A minibinder at the sheet edge of Cas2

The starting design was a 91-residue minibinder modelled against the CRISPR-associated endonuclease Cas2 from Bacillota. Its first strand paired with a target strand, while its first helix lay across the neighbouring, largely hydrophobic surface. The structures and binding outcomes described here are all predictions, with no affinity measurements behind them.

Target sequence: MRVLIMFDLPMDDTVAVRHYTQFRKFLIRQGYFMIQYSIYCKIMPNRDGVKSHIEYIKRYLPPDGAVYVLQVTEKQYQGMKLLTGKKQIIEEKLTIDKTIIF

Starting design: HSSIETMFKMLELVKKIIESMPLEGTADFSFEAIINVGGVSAVIDVDSEEKKLNFELSKIKEGDESKIIKKVIKKLKEFVEFLEEKLKELQ

Backbone model:
Amino acid sequence: MRVLIMFDLPMDDTVAVRHYTQFRKFLIRQGYFMIQYSIYCKIMPNRDGVKSHIEYIKRYLPPDGAVYVLQVTEKQYQGMKLLTGKKQIIEEKLTIDKTIIF
Amino acid sequence: HSSIETMFKMLELVKKIIESMPLEGTADFSFEAIINVGGVSAVIDVDSEEKKLNFELSKIKEGDESKIIKKVIKKLKEFVEFLEEKLKELQ
């Protein structure tokens, strides 16, 4: 199983930046790795415990912005990479492009 | 104001991901959105295996709905309708 966390958090002031930084560091401590800007992924061996893990993450959500949590199978995740149509080329070039993503 | 546009893009991305899943044997995803953007507070929670969908729209500031707030709410409701239809397909 893969858990994807996508977020768009305000960066308008010092407090907002601190919330963003703390949440990102928290995800890394939980075993998430970044696949793109503000998109983090964790590999979980099976479906068991995924719901409890997501509820735990929700305790640490910043007060403003949006957080999206998607849990999918490994097969579904690999299909997602094909849908971008460009993900292999982008990954090989590794251009830091703020444009996009998915 | 860019946060609302990003929200629209994220919901469309998630919709495309879910639409791409095969109808047969695709009863194993979950999605949750926790949104506090543009004066709207919302939670969307769906589990395909349990065939459960929860939508909470809990916070509209000031009582006056701006055109922006109305657009945000409309987009959220359209996305929830999509999820409802997707769950029906997984019967």

Backbone hydrogen bonds joined binder residues 30, 32, 34 and 36 to the target's Gln71, Val69, Val67 and Gly65. The helix covered the target's Met6, Tyr68 and Leu70, and acidic binder residues reached its Arg47 and Lys58. Each variant was compared with the baseline, the best design up to that point.

Mutating aspartate 47 to tyrosine and glutamate 49 to glutamine sharply reduced predicted binding. Both binder acids, on the second strand and the loop after it, had formed salt bridges with the target's Arg47. Neither neutral replacement kept a steady contact, which suggests that this basic patch needs negative charge opposite it.

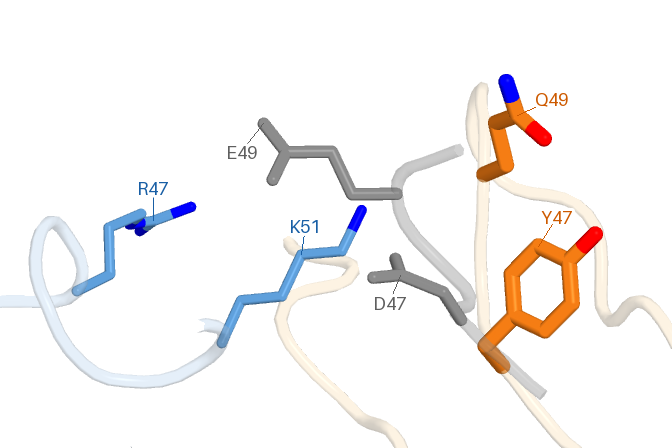
Aspartate 47 to tyrosine and glutamate 49 to glutamine near the target's Arg47 and Lys51, with old side chains gray, new ones orange and target residues blue. The close-ups each come from a single predicted structure, whose polar contacts are dashed; the discussion ignores those that don't recur across predictions.

With valine 37 changed to isoleucine, predicted binding was unchanged. Both side chains rested against the target's Gly65 at the end of the paired strand, and the extra methyl group found no new partner.

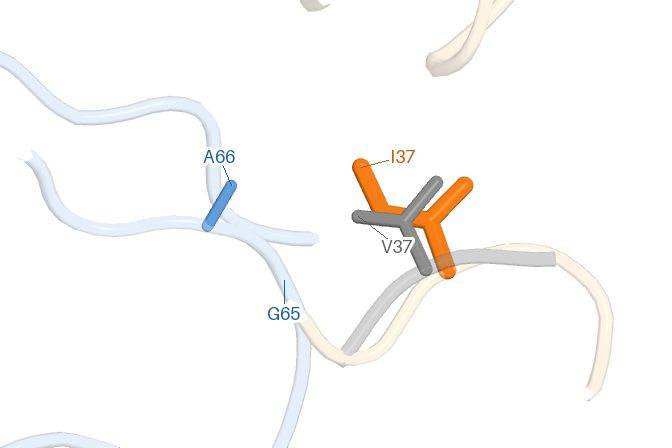
Valine 37 to isoleucine, with the target's Gly65 and Ala66.

Isoleucine 35 to valine was predicted to be harmless. The shorter strand residue left the target's Tyr68 and only grazed Gly65 and Ala66. New contacts elsewhere, including binder Val14 with target Met6, may have compensated.

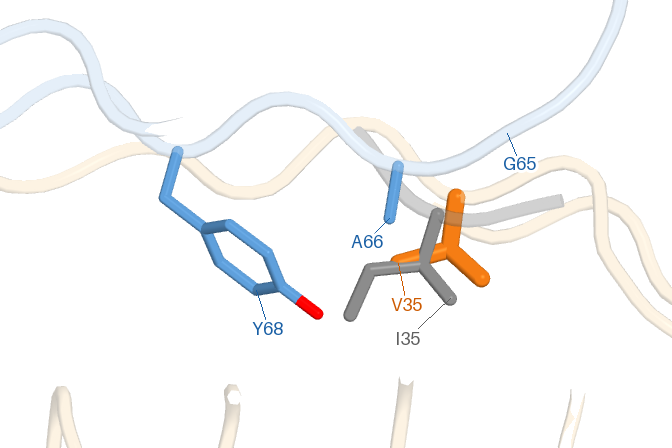
Isoleucine 35 to valine, with the target's Gly65, Ala66 and Tyr68.

Phenylalanine 31 to leucine came out ahead in the prediction and became the baseline. On the first strand, the ring had touched the target's Tyr68 and Leu70, whereas leucine kept only Leu70. Meanwhile, binder Ser2 met the target's Leu9 and Pro10, and binder Thr6 formed a hydrogen bond to its Asp8. The smaller side chain may have let the helix settle more closely.

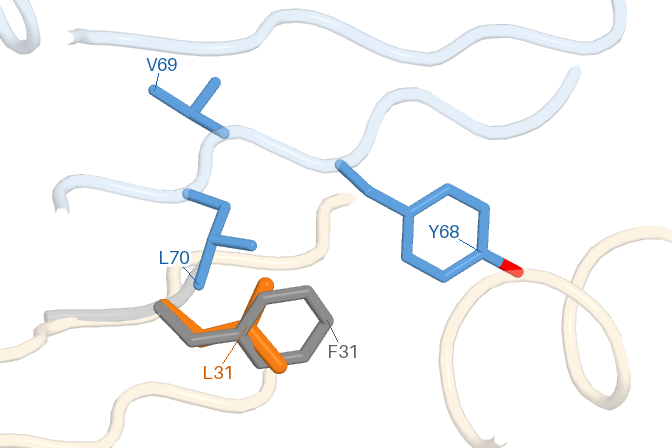
Phenylalanine 31 to leucine, with the target's Tyr68, Val69 and Leu70.

A variant combining serine 30 to lysine, glutamate 32 to serine and isoleucine 35 to proline was far less likely to bind, by the model, which could not place it reliably. The original strand residues had hydrogen-bonded to the target's Gln71, paired in charge with Lys58, and touched Ala66 and Tyr68, respectively. Proline distorts strands, and lysine adds positive charge near a basic surface, but the individual effects could not be separated.

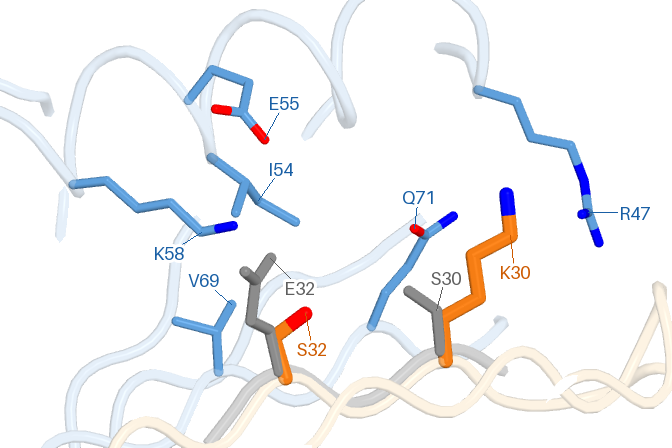
Glutamate 32 to serine and serine 30 to lysine, with target residues including Lys58 and Gln71.

Serine 30 to valine with glutamate 32 to isoleucine gave a predicted loss. Both replacements suit a strand, and the backbone pairing survived, with Ile32 now against the target's Ile54. However, the side-chain hydrogen bond to its Gln71 and the salt bridge to its Lys58 disappeared. Those polar contacts apparently outweighed the new hydrophobic ones and the removal of a like charge beside target Glu55.

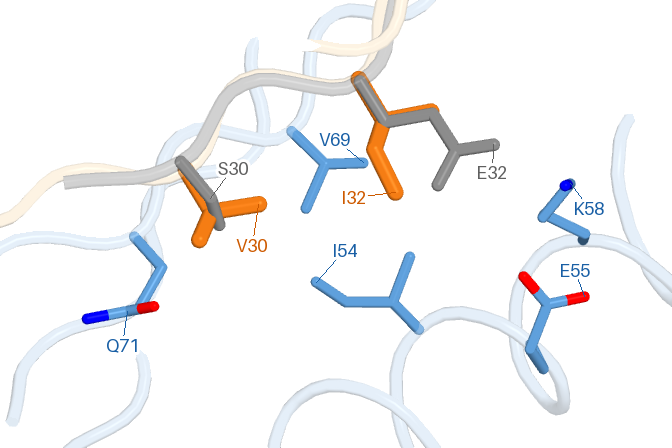
Glutamate 32 to isoleucine and serine 30 to valine, with target residues including Ile54, Lys58 and Gln71.

Threonine 6 to serine left predicted binding where it was. This helix position kept its hydrogen bond to the target's Asp8, so the hydroxyl seemed sufficient without the methyl group.

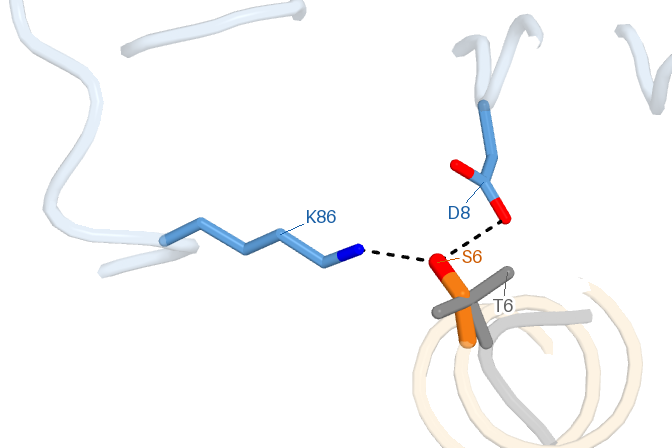
Threonine 6 to serine, with the target's Asp8 and Lys86.

Changing serine 30 to leucine and glutamate 32 to tryptophan put the design far behind in the prediction, with no dependable binding position. The polar partners for the target's Gln71 and Lys58 were again gone, and the added bulk may also have obstructed strand pairing.

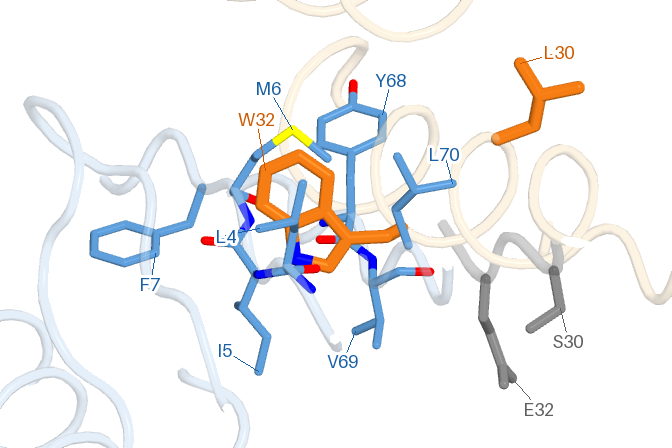
Glutamate 32 to tryptophan and serine 30 to leucine, laid onto the earlier design's pose near the target's Tyr68, Val69 and Leu70.

Aspartate 28 to glycine together with asparagine 36 to aspartate reduced predicted binding. In the binder's loop, glycine gave up the salt bridge to the target's Arg47 and only brushed Thr73. On the strand, Asp36 kept its backbone bond to the target's Gly65 but brought a negative charge close to Asp64. Either change could have contributed.

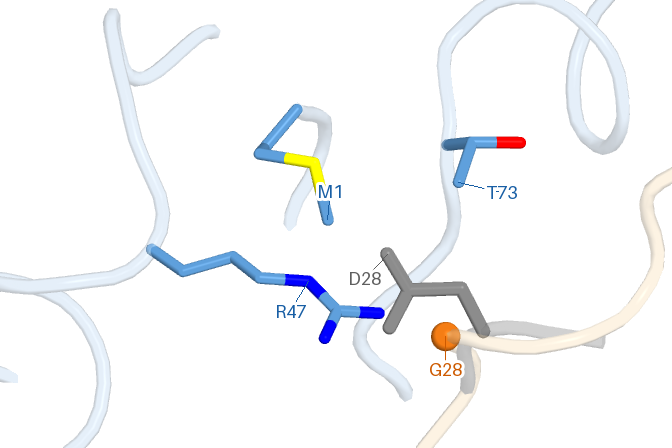
Aspartate 28 to glycine, with the target's Met1, Arg47 and Thr73.

Methionine 10 to phenylalanine with isoleucine 17 to alanine was predicted to be harmful. The new ring retained methionine's contacts with the target's Phe7, Asp8 and Tyr68 and added Met6, while Ala17 largely withdrew from its Met80. Binder Ser2 lost its contacts and Thr6 its hydrogen bond, so the pair may have unsettled the start of the helix.

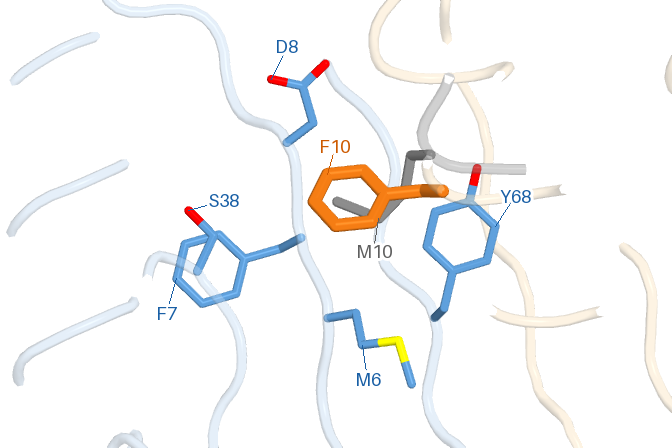
Methionine 10 to phenylalanine, with target residues including Met6, Phe7, Asp8 and Tyr68.

Predicted binding improved with methionine 7 to phenylalanine and isoleucine 34 to valine, and both were carried into the baseline. Phe7 in the binder's helix kept the backbone hydrogen bond to the target's Asp8 and newly reached Ala66. Val34 preserved the contact with the target's Leu61 and the pairing with Val67. The added hydrophobic contact is a plausible explanation, although neither mutation was tested alone.

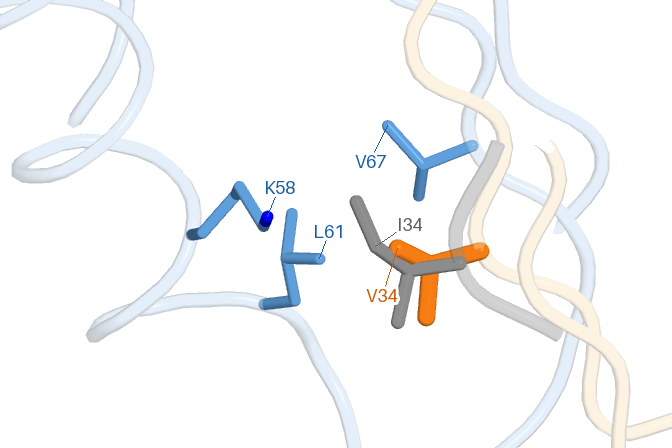
Isoleucine 34 to valine, with the target's Lys58, Leu61 and Val67.

Valine 14 to glutamate, isoleucine 17 to methionine and valine 37 to tryptophan together caused a large predicted loss, and the binder's placement became uncertain. Val14 had sat against the target's Met6 and Tyr68, a hydrophobic setting where a charge would probably be costly. Ile17 had made only glancing contacts, and tryptophan may have been too large for the spot beside the target's Gly65.

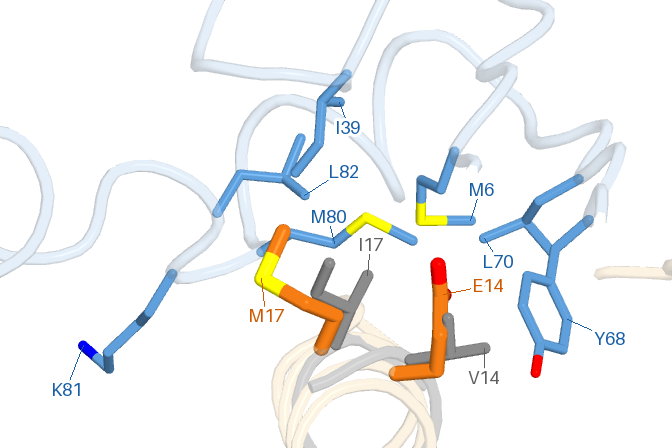
Isoleucine 17 to methionine and valine 14 to glutamate, laid onto the earlier design's pose near target residues including Met6, Tyr68 and Met80.

Phenylalanine 7 to asparagine with isoleucine 17 to methionine made no real difference to predicted binding. Asn7 lost the contact with the target's Ala66 and the hydrogen bond to Asp8, while Met17 reached its Met6, Met80 and Leu83. These changes may have cancelled out. Methionine at 17 was therefore unlikely to be the sole cause of the preceding loss.

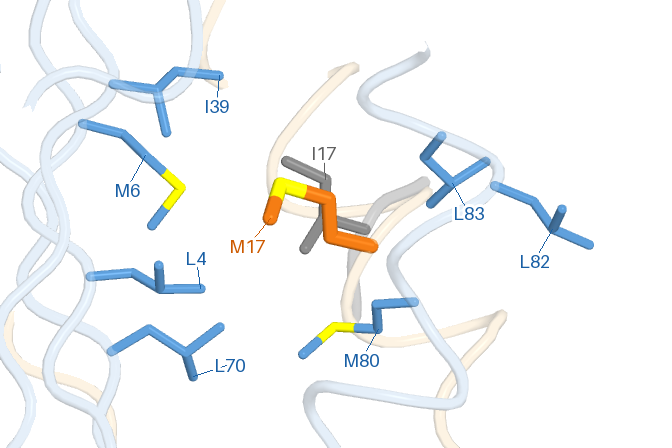
Isoleucine 17 to methionine, with target residues including Met6, Met80 and Leu83.

Isoleucine 17 to serine, phenylalanine 29 to tryptophan and aspartate 45 to glutamate produced a predicted gain and formed the new baseline. In the loop, Trp29 rested on the target's Val72, which phenylalanine had only skimmed. On the second strand, the longer Glu45 made a salt bridge to the target's Lys58. Ser17 touched little, like its predecessor, but binder Leu13 gained contacts with the target's Met6 and Leu82. Greater reach at 29 and 45 may have helped, though the credit belongs to the set.

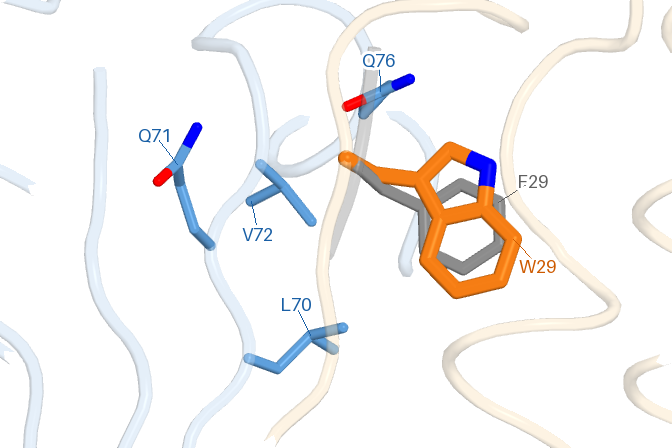
Phenylalanine 29 to tryptophan, with the target's Leu70, Gln71, Val72 and Gln76.

Asparagine 36 to aspartate, on its own, greatly reduced predicted binding and left no reliable pose. The binder's asparagine had hydrogen-bonded to the backbone of the target's Pro63. Aspartate cannot donate that bond and would probably repel the target's Asp64. The contacts do not explain why the earlier variant containing this mutation suffered less.

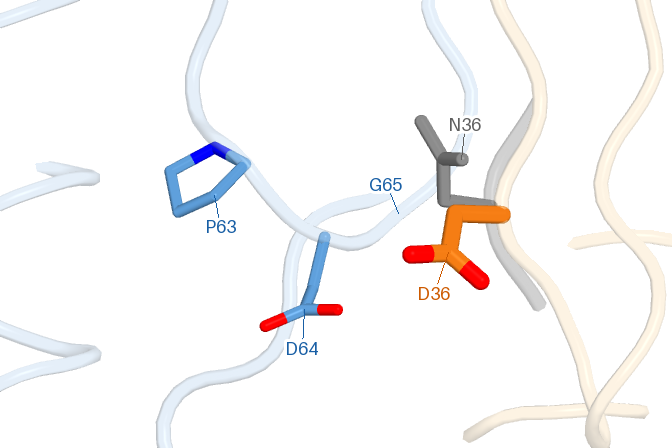
Asparagine 36 to aspartate, laid onto the earlier design's pose beside the target's Pro63, Asp64 and Gly65.

With lysine 16 changed to glutamine and isoleucine 18 to arginine, the design was much less likely to bind, by the model. These helix residues had touched the target's Leu82 and Leu70, respectively. Neither replacement held a steady contact, and the binder shifted, losing its hydrogen bonds to the target's Asp8. Placing a charge against Leu70 is a likely cause, though it was not isolated.

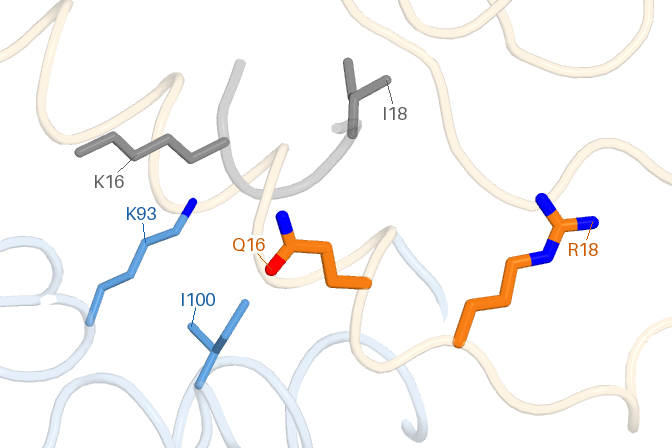
Lysine 16 to glutamine and isoleucine 18 to arginine, with the old binder laid onto the new pose and the target's Lys93 and Ile100 drawn.

The best design overall carried Phe7, Ser17, Trp29, Leu31, Val34 and Glu45. It came out far ahead of the starting design in the prediction, with a confidently modelled interface.

Final design: HSSIETFFKMLELVKKSIESMPLEGTADWSLEAVINVGGVSAVIEVDSEEKKLNFELSKIKEGDESKIIKKVIKKLKEFVEFLEEKLKELQ

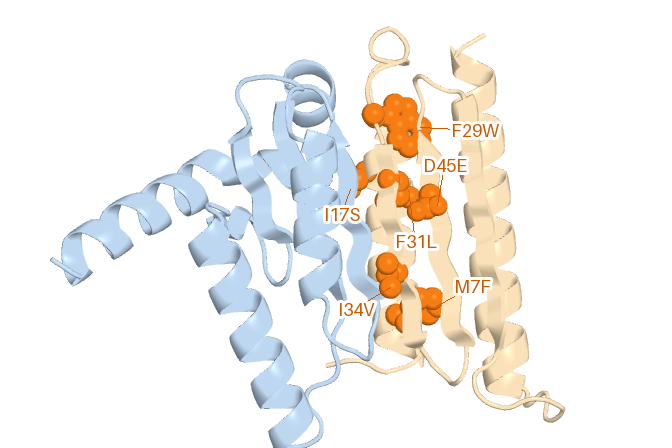
The whole final complex, with the target pale blue, the binder pale orange and side chains that differ from the start as orange spheres.

Against this target, the predictions favor an unbroken binder strand from positions 30 to 36, paired with the target's edge from Gln71 to Gly65. That strand appears to want a small polar residue at 30, glutamate at 32 for the target's Lys58, neutral asparagine at 36, and modest aliphatic side chains at 31, 34, 35 and 37. The favored helix offers a hydroxyl at 6 to the target's Asp8 and hydrophobic residues at 10, 14 and 18 to its Met6, Tyr68 and Leu70, while position 17 is more tolerant. Phenylalanine at 7 and tryptophan at 29 belonged to favored combinations, as did acids at 28, 45, 47 and 49 facing the target's Arg47, Lys51 and Lys58. The predictions argue against removing those acids, adding negative charge beside the target's Asp64, burying charges under the helix, or putting proline or very bulky residues in the paired strand.